# Side-chain replacements in a minibinder against plasmid maintenance system killer

The target was the bacterial plasmid maintenance system killer protein.

Target sequence: MSIRSFKDADTQRVWDGESPKRIARNLLKVEDRKLTMIDSAKSLDDLRVPPSNHLEALKGKRLGQHSIRINIQWRVCFTWIDGEAWDVQIVDYHDESKRRK

Starting binder sequence: MLEEVKREMRKLKKAIKKGKIKEVKRIAKRLAKLMKEYIKKNSGSDARVVRYLYKLIKQILKNNEFSPDRLNALSTVLDIVLIKLQ

Folding the sequences together gives this model.
């Protein structure tokens, strides 16, 4: 199991099978699937499949992190070190994506 | 070896917290040298963790990325690395 910590309570609650109020119910199944992919990964390269994950090394305030995509708005961000995922967080990326260009 | 690397990591965190950018740059350069030497002589889990941090610090030095946001991100990474190297 590669996940070692969560950045916030809502992400932990999704992992625990709860339905936090701030996260749309229709996203919970996809979010749980993406978190499961991270936890099952043995290396960062495992997360390049499926390609729709759009695995990306992050910059700026998230230097040292990577993300995989939930949809055009939401991503799971995490710090990957030696087979472990730390500070896993479901993040609203809509404004950040637009600014990067 | 590893203890000296960890000591410099802790110094780097303190310099970041105090906002001493010139000190941050000096410590980052020294830390990169120590980590490179450690990686050359060692293998296993600790060496892979040190290699991760080494690559990140080399990137920061190469691109001169010493803005507050990037340094705060580095400090978060240092916390994780120090836990893993215990």
């Amino acid at each position: 199991m590669s996940i070692r910590s969560f950045k916030d309570a809502d992400t932990q609650r999704v992992w625990d099978g709860e339905s936090p109020k701030r996260i749309a119910r229709n996203l919970l199944k996809v979010e749980d699937r993406k978190l499961t992919m991270i936890d099952s990964a043995k290396s960062l390269d495992d997360l390049r499949v499926p390609p729709s994950n759009h695995l990306e090394a992050l910059k700026g305030k998230r230097l040292g992190q990577h993300s995989i995509r939930i949809n055009i708005q939401w991503r799971v961000c995490f710090t990957w070190i030696d087979g472990e995922a730390w500070d896993v967080q479901i993040v609203d990326y809509h404004d950040e994506s637009k600014r990067r260009k | 070896m590893l203890e000296e690397v960890k000591r410099e990591m802790r110094k780097l965190k303190k310099a970041i917290k105090k906002g001493k950018i010139k000190e941050v740059k000096r410590i980052a350069k020294r830390l990169a040298k120590l980590m490179k030497e450690y990686i050359k002589k060692n293998s296993g889990s600790d060496a892979r963790v040190v290699r991760y941090l080494y690559k990140l610090i080399k990137q920061i030095l190469k691109n001169n990325e010493f803005s507050p946001d990037r340094l705060n991100a580095l400090s978060t990474v240092l916390d994780i690395v120090l836990i893993k190297l215990q």

All structures and effects on binding described here were predicted by computer, not measured.

## Helix 4 and the target's loop and strands

The first variant carried R70D in helix 4 and was a far poorer predicted binder than the starting design, which served as the template. Binder R70 had rested against target loop residues G60 and L63. With aspartate, no reliable complex could be modelled, possibly because the short side chain could not cover this loop.

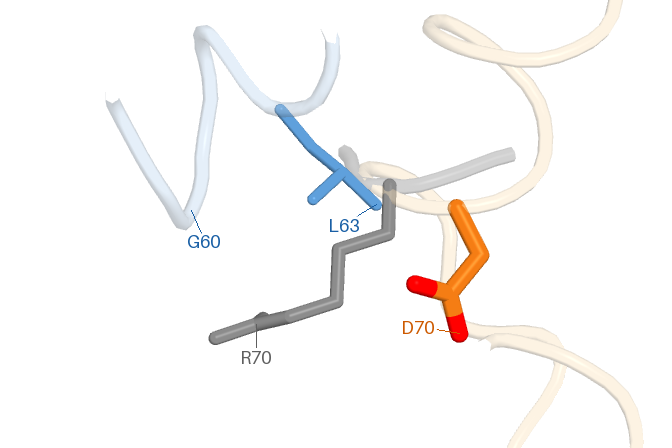
Binder replacement R70D beside target G60 and L63, with the old side chain in gray, the new one in orange and target residues in blue. Here and below, any dashes link polar atoms that lie close in one sampled model; the text follows the consensus of the predictions, so the two can differ.

Pairing R70D with K84R was predicted to be strongly deleterious. Binder D70 only grazed target L63, although its neighbor D69 gained contact with target G60. Binder R84 kept the lysine's contact with target W86 and salt bridge to target E84, and traded packing on target I81 for a salt bridge to D82. That added charge pair apparently could not offset R70D.

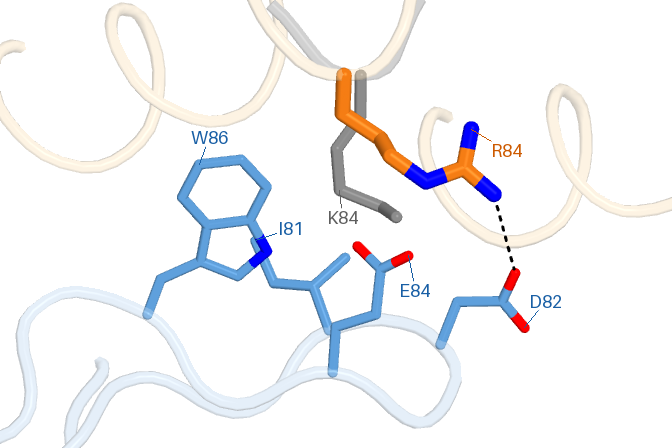
Binder replacement K84R among target I81, D82, E84 and W86.

A variant combining I80Y and V81I was a much poorer predicted binder. Binder I80 had lain against T79, I81 and W86 on the target's strands, whereas binder V81 had scarcely reached target I81. The variant could not be placed with confidence. Crowding by the tyrosine ring was a plausible cause, but the two effects were not separated.

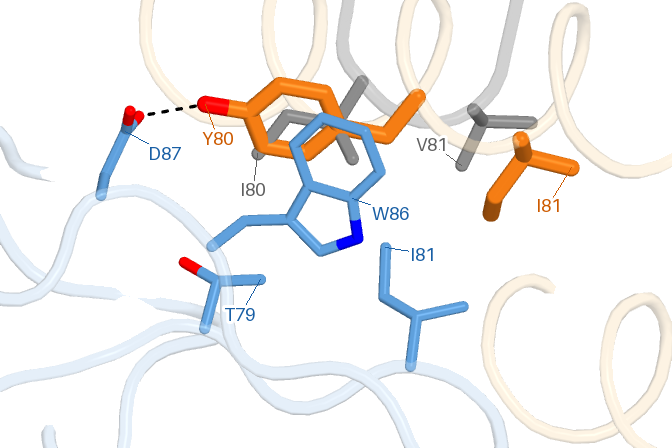
Binder replacements I80Y and V81I near target T79, I81, W86 and D87.

## Helix 3 at target L63

The replacement L56Y was predicted to be highly deleterious. Binder L56 had made a nonpolar contact with target L63, and the tyrosine variant had no dependable binding geometry. A space suited to leucine may have been too tight for a longer, rigid ring with a polar tip.

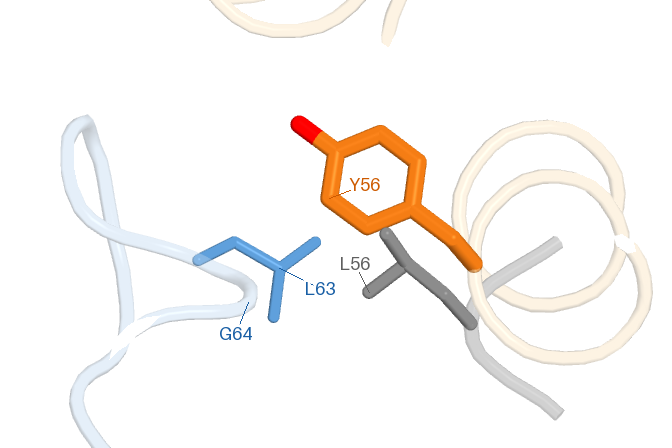
Binder replacement L56Y beside target L63 and G64.

Together, V24A and I60M gave a better predicted binder, which became the template. Binder position 24, in helix 2, made no lasting target contact before or after. M60 lay against target L63 as isoleucine had, while binder S45 lost its hydrogen bond to target D82. Flexible methionine may have fitted the leucine better, but neither replacement was tested alone.

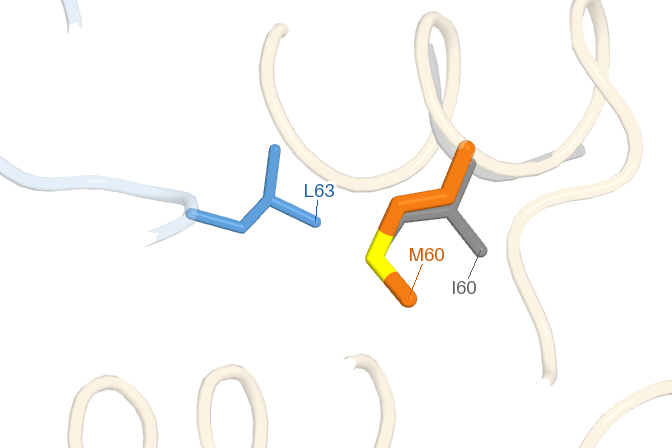
Binder replacement I60M beside target L63.

## The strand surface around target I81 and W86

K84M, in helix 4, was predicted to be beneficial and was carried forward. The lysine had touched target I81 and W86 and formed a salt bridge with target E84. Methionine gave up the bridge but packed against all three residues. This suggested that nonpolar coverage mattered more here than a charge pair, which often contributes little when exposed to water.

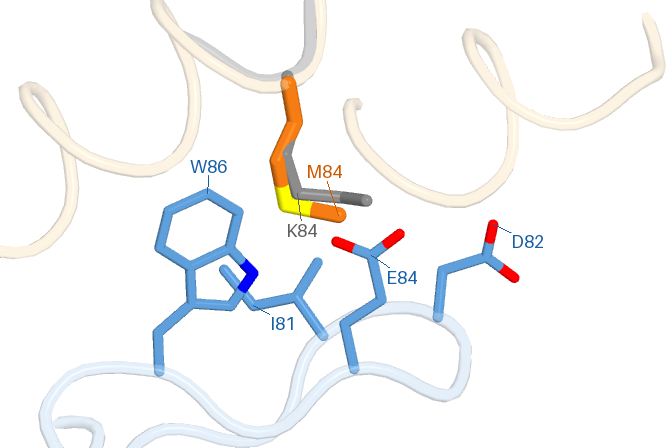
Binder replacement K84M among target I81, D82, E84 and W86.

With V49L in helix 3, the design became a far poorer predicted binder. Valine had contacted the nonpolar target I81, whereas leucine met the charged D82 instead. Although chemically conservative, the replacement probably exchanged a well-matched hydrophobic contact for a mismatched one.

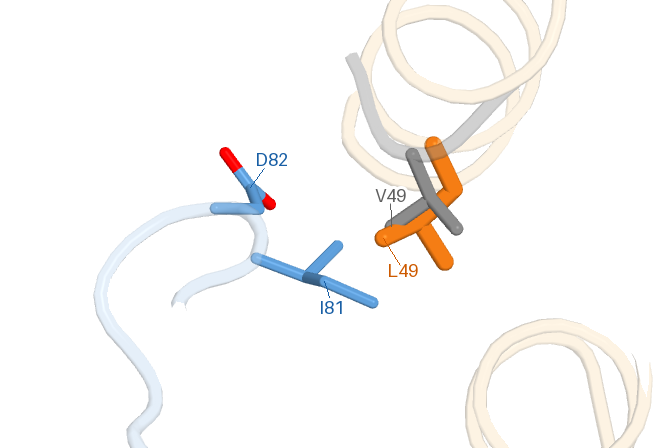
Binder replacement V49L near target I81 and D82.

The combination of R48I and I80E was predicted to be severely deleterious. Binder R48 had formed a salt bridge with target D82, and binder I80 had covered target T79 and W86. No trustworthy complex emerged for the variant. Removing the charge pair, placing a carboxylate against a largely nonpolar surface, or both could have been responsible.

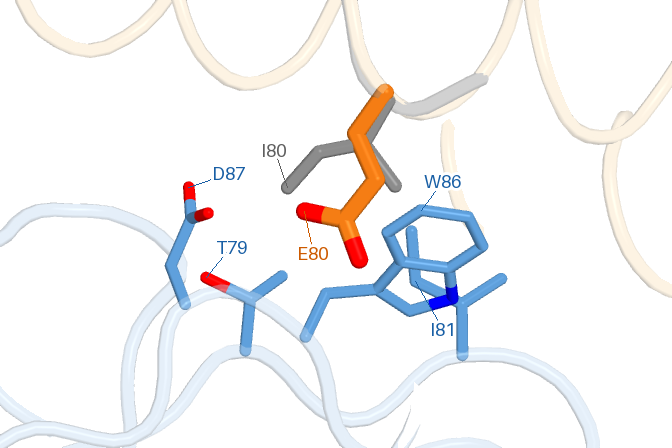
Binder replacement I80E, with the variant laid onto the template's pose, near target T79, I81, W86 and D87.

Introducing I80L with I83M produced a much poorer predicted binder. Binder L80 kept the contacts with target T79 and W86 and added target I81, while M83 stayed against W86. Elsewhere, binder M84 lost contact with target E84. These modest shifts did not readily explain so large a decline.

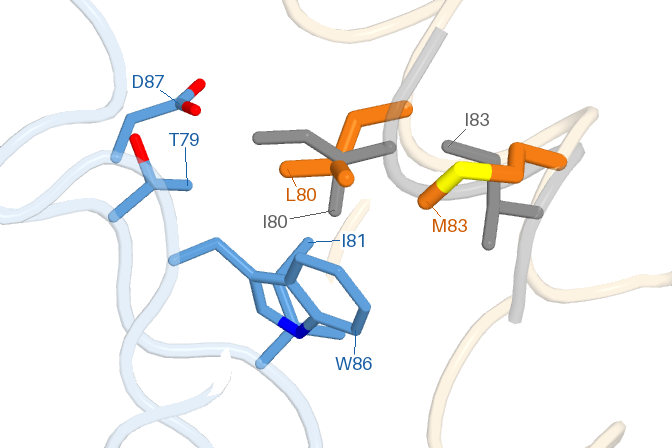
Binder replacements I80L and I83M near target T79, I81, W86 and D87.

## Binder Y52 and the target loop from G60 to G64

Y52D together with I80Y was predicted to be strongly deleterious. Binder Y52 had linked two parts of the site, hydrogen bonding to the backbone of target G64 and resting on target I81. Aspartate was probably too short and polar to do both, and tyrosine also altered the side chain facing target T79 and W86. The variant's placement was too uncertain to show which mattered.

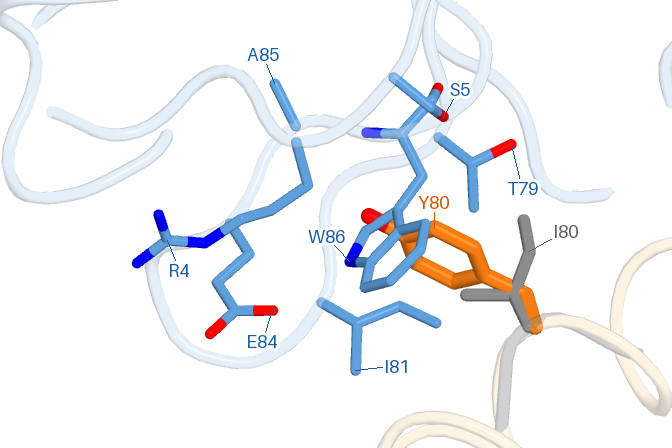
Binder replacement I80Y, with the variant laid onto the template's pose, near target residues including T79, I81 and W86.

The variant bearing Y52L and D69K was a far poorer predicted binder and yielded no reliable complex. Leucine lacked the hydroxyl that had bonded to target G64. Binder D69 had lain against target K61, so lysine there may also have introduced repulsion between like charges.

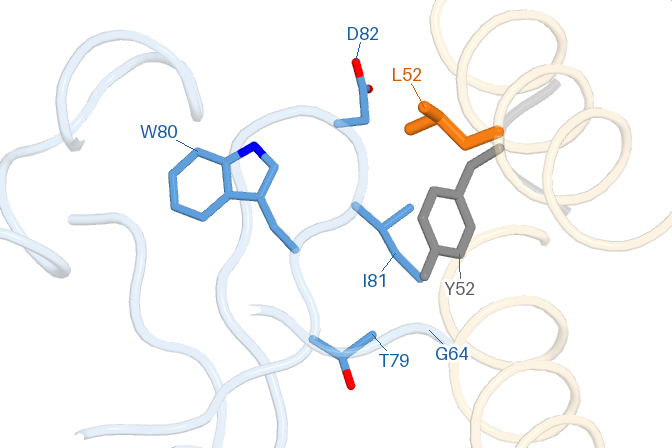
Binder replacement Y52L near target G64, T79, W80, I81 and D82.

R70E was predicted to be beneficial and joined the template. Like arginine, glutamate lay against target G60 and L63, so a positive charge appeared unnecessary. Aspartate carries the same charge as glutamate but had fared badly, albeit on an earlier template. The likely distinction was reach, since glutamate has one more methylene group to lay against the loop.

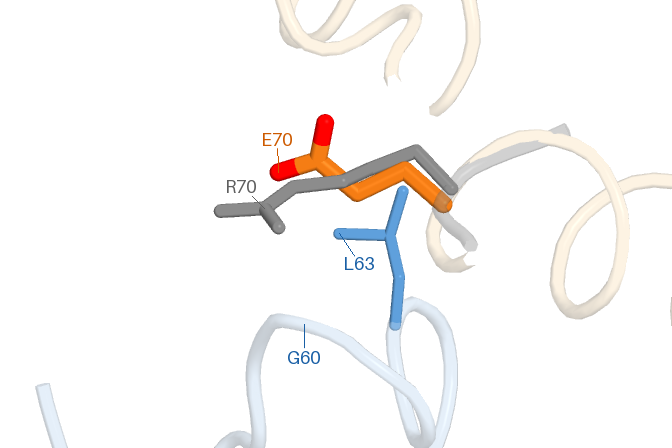
Binder replacement R70E beside target G60 and L63.

The pair E65L and L78M was predicted to be neutral, and neither was retained. In a binder loop, L65 settled against target L63, which glutamate had only brushed. Binder position 78 had no persistent target contact with either side chain. An added hydrophobic contact thus brought no evident net gain.

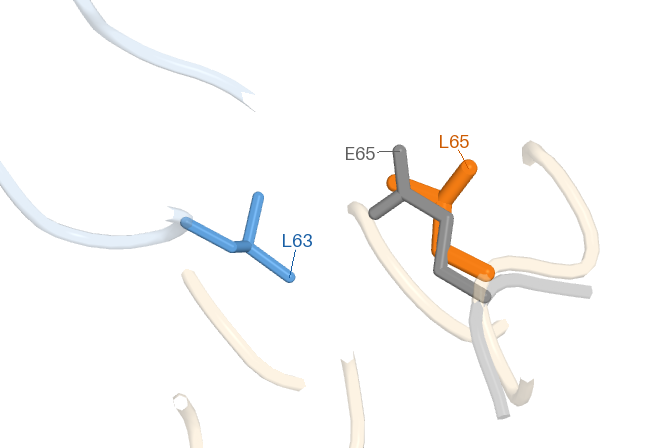
Binder replacement E65L beside target L63.

## Binder positions 52 and 80 over the strands

Y52V left predicted binding about unchanged, and the template kept its tyrosine. Valine lost the hydrogen bond to target G64 but preserved the packing on target I81, while binder V49 gained contact with target D82. The hydrogen bond therefore seemed dispensable, at least with valine in this position.

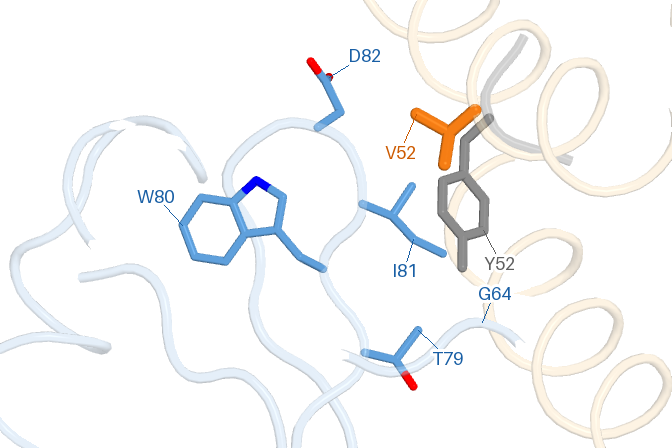
Binder replacement Y52V near target G64, T79, W80, I81 and D82.

On its own, I80Y made a poorer predicted binder. Tyrosine stayed against target W86 but left T79 for D87, with which it formed a hydrogen bond. The new polar interaction apparently did not repay the loss of isoleucine's compact fit on the strands.

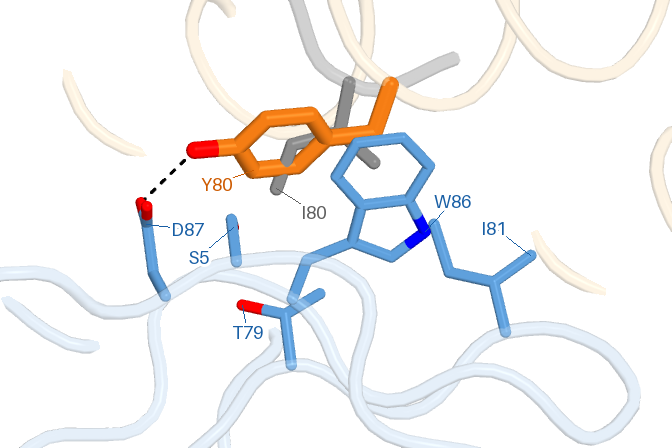
Binder replacement I80Y near target S5, T79, I81, W86 and D87.

The single replacement Y52L was predicted to be strongly deleterious. Leucine retained contact with target I81, lost the hydrogen bond to G64 and pressed against D82. Because valine had lost the same bond without penalty, side-chain shape was the likelier cause. As with V49L, a leucine next to target D82 may have crowded the carboxylate or shielded it from water.

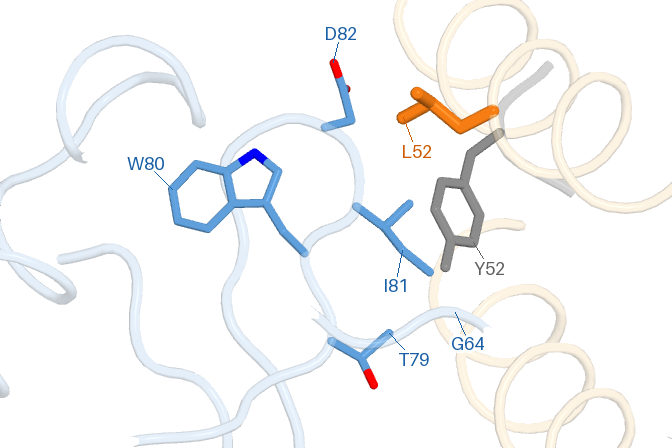
Binder replacement Y52L among target G64, T79, W80, I81 and D82.

## The interface as a whole

The best design carried V24A, I60M, R70E and K84M. It was a far better predicted binder than the starting design, and its interface was modelled with confidence.

Final binder sequence: MLEEVKREMRKLKKAIKKGKIKEAKRIAKRLAKLMKEYIKKNSGSDARVVRYLYKLIKQMLKNNEFSPDELNALSTVLDIVLIMLQ

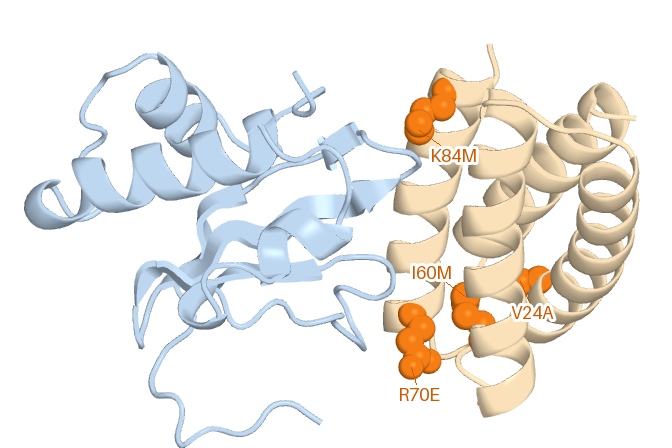
The final complex, with the target in pale blue, the binder in pale orange and side chains that differ from the start as orange spheres.

The predictions favored a binder whose helices 3 and 4 covered two largely nonpolar patches. At the target loop around L63, these helices supplied L56, M60, E70 and A73, with binder D69 beside target K61. Position 70 appeared to need length rather than positive charge, and the support for M60 came only in combination with V24A.

On the target strands around I81 and W86, the predictions favored compact, branched side chains at binder V49, I80 and I83, although position 83 was never varied alone. Methionine was preferred to lysine at binder position 84, and either tyrosine or valine served at 52. Binder R48 maintained a salt bridge to target D82.

The predictions argued against aspartate at binder position 70, tyrosine at 56 or 80, and leucine at 49 or 52. Overall, they favored side chains of the appropriate length and shape for these patches over additional hydrogen bonds or salt bridges.